Scientist: What is the target, and where is its site?

Colleague: It is a glutamyl-tRNA amidotransferase from Pseudomonadota, possibly just one domain. The site is mostly helical, mixing nonpolar side chains with charged and polar ones. These effects come from structure prediction, so both the structures and the outcomes are computed, and real binding may differ.

Scientist: The target sequence is MTLLSQIQVHVKDAMKAGDKLRLSTLRMLVAAIKQKEIDTRTELSDDEAISIIEKQVQQRLESAEQYKAAGRDELFEKESQEAEILNTYLPEKMSEEEVAEMIEKIMSEIGEVTMQEMGNVMALLKNQAGSKIDMKLASQIVRDKIANQGN

The starting minibinder is DDEREIRRLRERIRELRREARRYDEESRELRRRMRRARRRGESEASESFEIFLYRARLPVTMQMVDLELEIDDLEEEIERIRRRERRRRQ

Modelled complex:
């Protein structure tokens, strides 16, 4: 069963339960994935669907932050709740310690790593951890480790 | 009877599939039209345009998704009828 198929089942479950917020959130997610499939004329893999879900979560967290800053508490809560619903479909992220260990292993295999190798390190991390790694966190850790290599 | 009911459900599925394809085609055509207008300098930078295009097409795609869910329900009902038929014949 694909992730999209699972989400579509949950749309029907939310409809039967009368859960209006969950229903509208998941219907929009299914439509977002389907629009991408229409445009590419392919079925999306689970990793591609996860990427879309991640973007949907990020957009809602950014909107929530703006609403909170503007004192729009009801809108903040709605965006936060939608983000929570969507986040349940994302795999558990690696801890900071796990990310740091993977980074050290990759960097030791490459040898001397400068900012020129940043792209290669990040590509290897994504290849090994996929969606389980917070790429922003990883980027910061790599930069810190490069900075600390100097004498 | 069961055969007549299955024919009714299949006809309904065909109708819904035709309608879903119309929404799919409308979504694709809207995307093409908006990209053409962008090339003529009638809209903004590509990142903001892609977000705008996504939002403009979303209602059409949601209607297509709703039709696909209804089709799934009808196909399940047909399978239930066919299982009942097989049990009676055995």

How do they meet?

Colleague: The binder's second helix lays Y54, L58, T61, M62 and V65 along the target's R27 to Q35. Its first helix reaches target I38 and D39. Each candidate is built on the best design so far, the incumbent, and compared with it.

Scientist: Take these binder swaps: T to Q at position 61, E to Y at 68 and L to Q at 69.

Colleague: That is a large predicted loss. In the incumbent, T61 sits against target A31 and hydrogen-bonds to Q35, E68 forms a salt bridge with target K34, and L69 touches target V11 and K12. The candidate has no reliable placement, so its contacts are unknown. Tyrosine cannot keep that salt bridge, and Q61 may be too long.

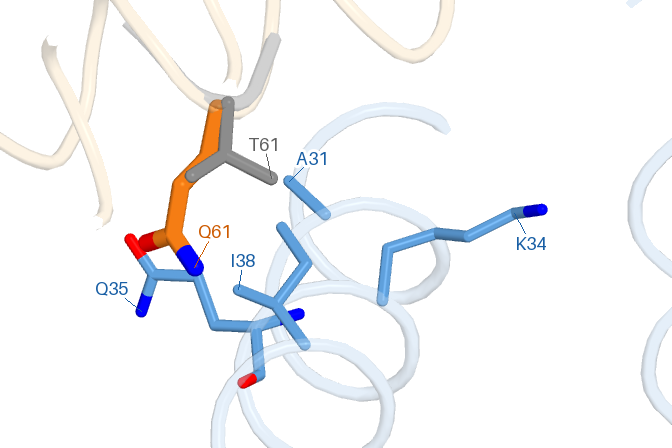
T to Q at position 61, overlaid on the incumbent's pose near A31 and Q35, with the old side chain gray, the new one orange and target residues blue. Each close-up shows one of several predicted models, with close polar atoms joined by dashes; some don't hold up in repeat predictions, and the text doesn't count them.

Scientist: What about R to Q at position 28, L to F at 58 and D to N at 72?

Colleague: It is a poorer predicted binder, with an uncertain pose. R28 lies against target I38, L58 meets target M28 and A31, and D72 only grazes target K12. Removing the positive charge near target R41 might seem helpful, but any benefit could be masked by the bulkier ring at 58.

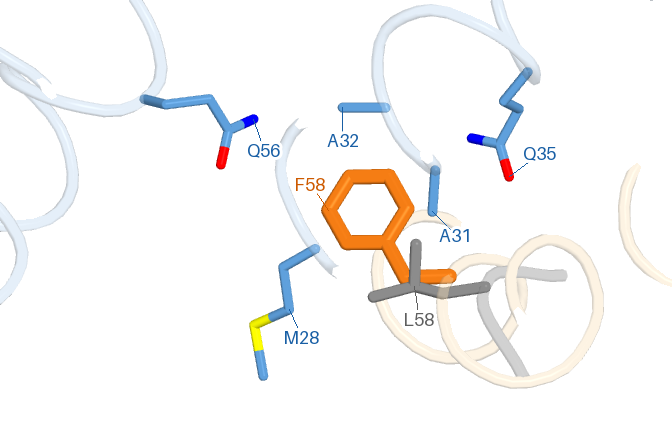
L to F at position 58, with target M28, A31 and A32.

Scientist: And D to V at position 24, L to Q at 69 and D to F at 73?

Colleague: A predicted gain, and this becomes the incumbent. Where D24 only brushes target I38, V24 rests against it, plausibly because a hydrocarbon suits isoleucine better than a charge does. R28 also gains contact with target R41. Q69 only skims target V11 and M15, and F73 gives up the salt bridge to K12 with no lasting replacement. That end of the interface seems dispensable, though no single swap can take the credit.

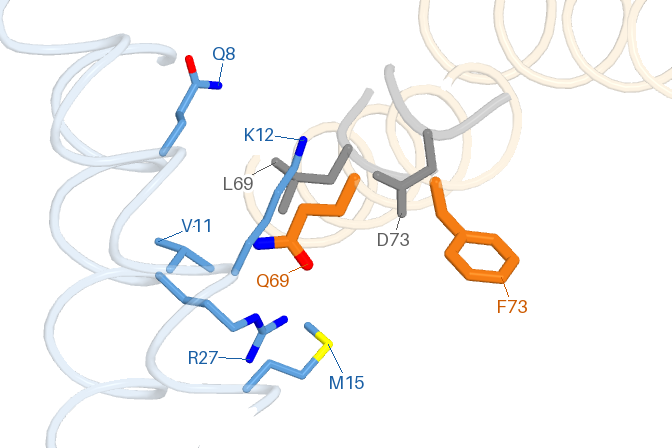
L to Q at position 69 and D to F at 73, with target V11, K12 and M15.

Scientist: Suppose we swap S to T at position 27, L to V at 58 and E to D at 68.

Colleague: Together they are predicted to be strongly deleterious, and the binder finds no dependable position. S27 has no stable contact to lose, but L58 touches target A31 and E68 pairs with target K34. Both replacements are shorter and may fall short of their partners. Valine and threonine also favor helices less than leucine does.

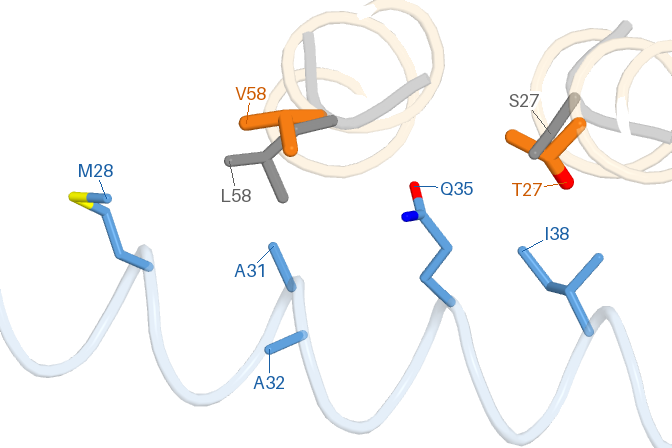
L to V at position 58 and S to T at 27, overlaid on the incumbent's pose near target A31 and I38.

Scientist: How about T to V at position 61 with D to A at 72?

Colleague: The pair is predicted to be neutral, so the incumbent stays. V61 still meets target A31 and Q35, but loses the K34 contact and the hydrogen bond to Q35. A72 drops the salt bridge that D72 makes with target K12 in this incumbent. Valine is shaped like threonine, which suggests that fit matters more at 61 than the hydroxyl.

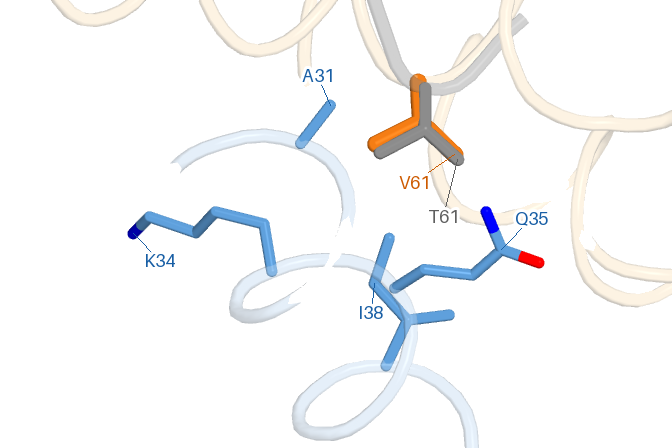
T to V at position 61, with target A31, K34 and Q35.

Scientist: What happens with R to Y at position 31 and T to Y at 61?

Colleague: The result is a much poorer predicted binder, with no trustworthy pose. Tyrosine cannot reproduce the salt bridge from R31 to target D39, and a large ring may not fit where T61 nestles against target A31 and Q35. Either could be responsible.

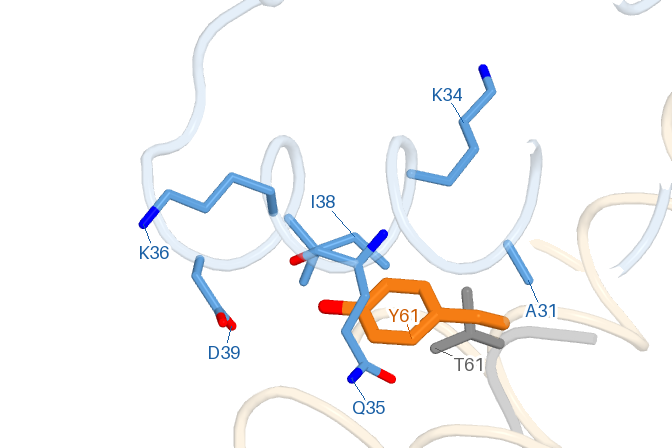
T to Y at position 61, overlaid on the incumbent's pose near target A31, K34 and Q35.

Scientist: Consider S to A at position 27 and M to L at 62.

Colleague: This is a much better predicted binder, and both swaps carry forward. A27 touches target I38, whereas serine has no lasting contact. L62 keeps methionine's contacts with target R27 and A31 but lets go of M28. Elsewhere, binder I51 meets target Q59, and Y54 gains a hydrogen bond to the backbone of target M28. Alanine favors helices and leucine is less flexible than methionine, so together they may seat the binder better.

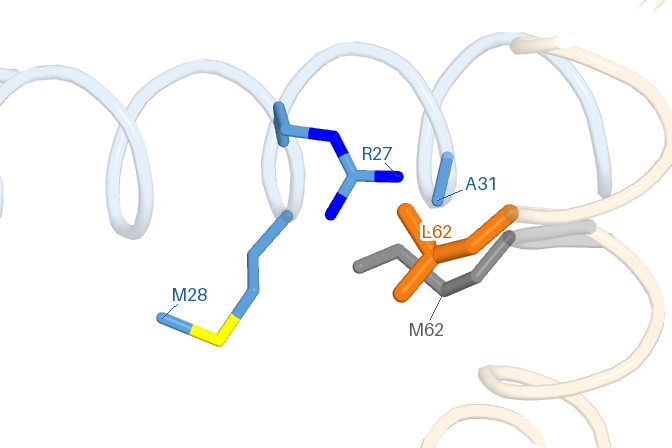
M to L at position 62, with target R27, M28 and A31.

Scientist: What of R to A at position 31, Y to H at 54 and L to F at 58?

Colleague: The predicted loss is large, and the pose is unresolved. Alanine removes the charge paired with target D39. Histidine may be too short to reach the backbone of target M28 as Y54 does, while phenylalanine adds bulk where L58 meets that same methionine.

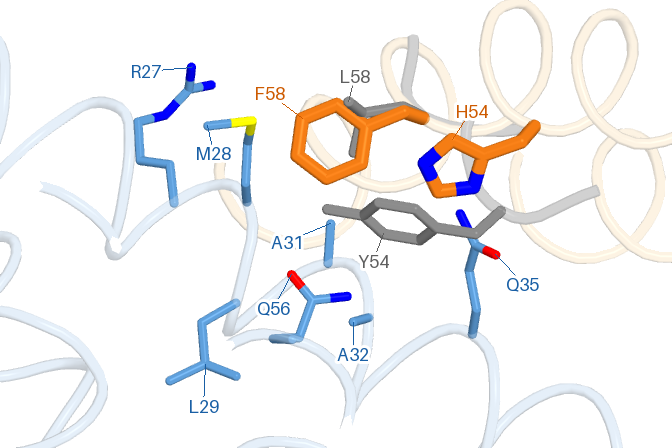
Y to H at position 54 and L to F at 58, overlaid on the incumbent's pose near target M28, A32 and Q35.

Scientist: Now R to G at position 22, L to F at 58 and F to W at 73?

Colleague: These are predicted to be highly deleterious. F58 extends leucine's contact with target M28 to A31 and A32, and W73 reaches target M15. However, Y54 loses its hydrogen bond to M28 and its contact with A32, and I51 leaves target Q59. The ring at 58 may displace its neighbors. Position 22 has no steady partner either way, though glycine could weaken the helix.

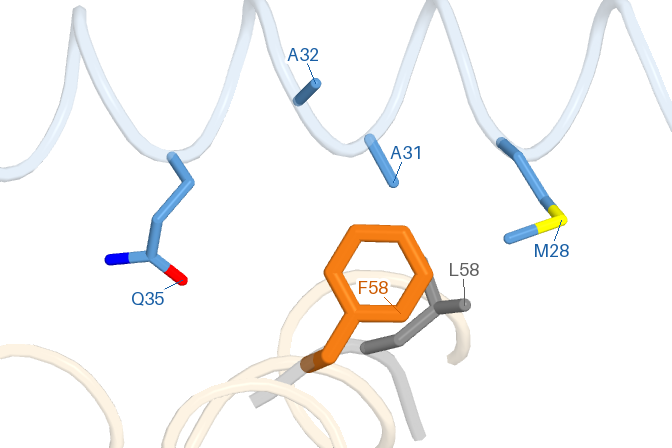
L to F at position 58, with target M28, A31, A32 and Q35.

Scientist: And Y to H at position 54 with F to W at 73?

Colleague: A far poorer predicted binder. H54 still touches target A32 and hydrogen-bonds to Q35, but tyrosine's bond to the M28 backbone is gone. W73 merely brushes target K12, where F73 has no stable partner. Lost reach at 54 is a plausible cause, although tryptophan may contribute.

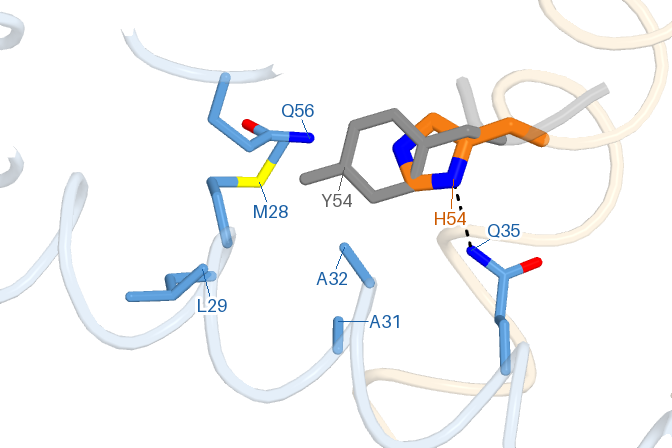
Y to H at position 54, with target M28, A32 and Q35.

Scientist: What if we pair L to F at position 58 with F to W at 73?

Colleague: That brings a heavy predicted loss and no credible placement. L58 touches target M28 while F73 holds nothing steadily, so crowding at 58 is the easier explanation, though unproven. Glycine at 22 is evidently not needed for a loss.

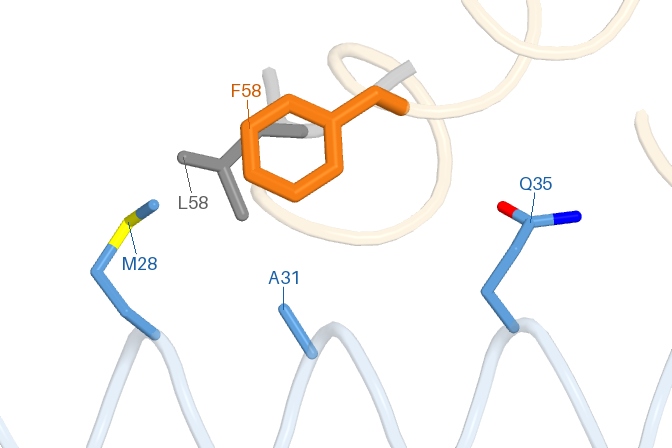
L to F at position 58, with target M28, A31 and Q35.

Scientist: How does M to K at position 34 fare with F to W at 73 and R to E at 80?

Colleague: It is predicted to be severely deleterious, leaving the pose uncertain. None of these binder positions steadily touches the target in the incumbent, so the contacts do not explain it. An effect on the binder's own fold is possible.

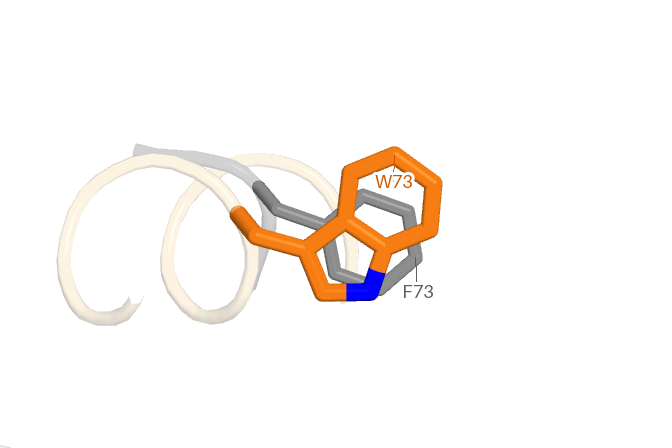
F to W at position 73, with no target residue near enough to draw.

Scientist: Take L to F at position 58, T to I at 61 and F to W at 73.

Colleague: The predicted loss is substantial. I61 keeps touching target A31 and Q35 without threonine's hydrogen bond, F58 adds target A31, and W73 meets target M15. Once more, Y54 loses its links to target M28 and A32, and I51 parts from Q59. Since valine at 61 appears tolerated, the missing hydroxyl is a weaker suspect than added bulk.

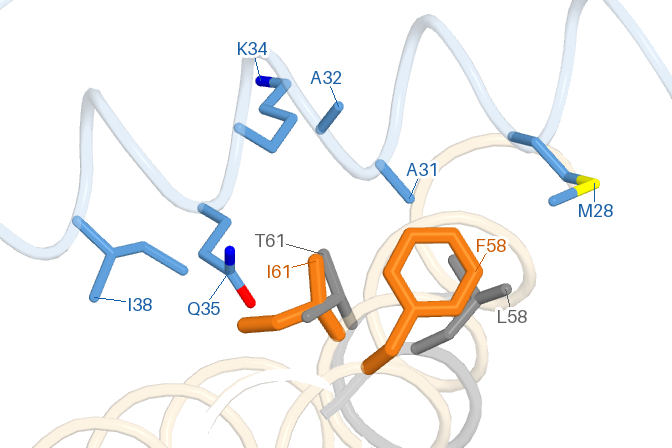
T to I at position 61 and L to F at 58, with target M28, A31 and Q35.

Scientist: What about Y to S at position 54, L to F at 62 and E to A at 68?

Colleague: It makes a far poorer predicted binder, which cannot be placed with confidence. Serine lacks the ring that covers target A32 and the length to reach the M28 backbone. Alanine abandons the salt bridge with target K34, and phenylalanine may crowd leucine's spot beside target R27 and A31. Their shares cannot be separated.

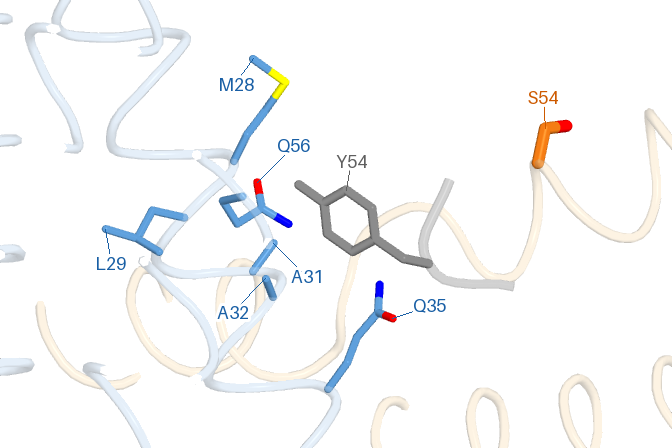
Y to S at position 54, overlaid on the incumbent's pose near target M28, A32 and Q35.

Scientist: And R to A at position 31 with L to F at 58?

Colleague: Another large predicted loss. A31 on the binder no longer reaches target D39, and binder R32 comes near the similarly charged target R41. F58 spreads from target M28 onto A31 and A32, while Y54's bond to M28 and I51's contact with Q59 disappear. The wider contact at 58 apparently fails to compensate.

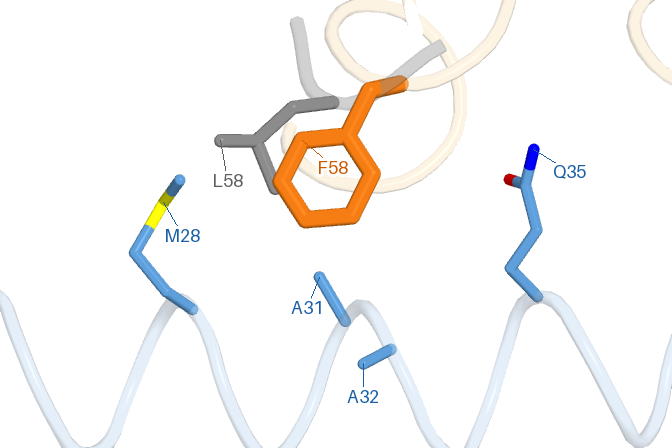
L to F at position 58, with target M28, A31, A32 and Q35.

Scientist: How about M to K at position 34 with L to F at 58?

Colleague: The combination is predicted to be strongly deleterious, with no settled pose. Binder M34 has no lasting target contact, whereas L58 lies against target M28. Every candidate carrying F58 does worse, whatever accompanies it, which suggests a poor fit, although it never appears alone.

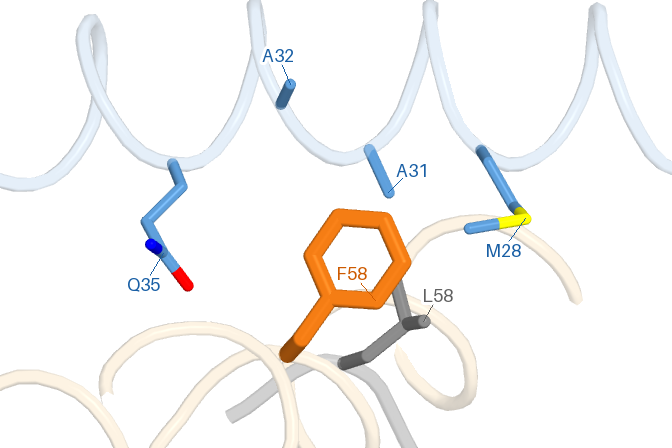
L to F at position 58, beside target M28, A31 and A32.

Scientist: Which design comes out best overall?

Colleague: The incumbent carrying V24, A27, L62, Q69 and F73. It is a much better predicted binder than the start, with a confidently modelled interface.

Its sequence is DDEREIRRLRERIRELRREARRYVEEARELRRRMRRARRRGESEASESFEIFLYRARLPVTLQMVDLEQEIDFLEEEIERIRRRERRRRQ

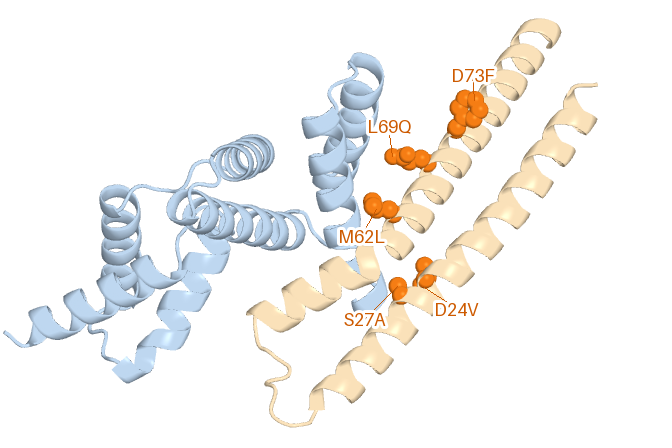
The final complex, with the target pale blue, the binder pale orange and side chains that differ from the start as orange spheres.

Scientist: So what does this target want from a binder?

Colleague: The predictions favor a close, mostly nonpolar fit along the target's R27 to Q35. On the binder, that means leucine at 58 and 62, a compact threonine or valine at 61, and M64 and V65 against target K34. Tyrosine at 54 reaches the target's M28 backbone, with I51 nearby on Q59. Small nonpolar residues at 24 and 27 suit target I38.

Around this core, the favored design keeps complementary charges: binder R31 and R57 for target D39, D66 for target R27, and E68 for target K34. Salt bridges to target K12 seem optional. Because the swaps come in groups, each preference is an inference, but the predictions argue against aromatic rings at 58, 61 and 62, shorter side chains at 54, tryptophan at 73, and giving up the charged pairs at 31 and 68.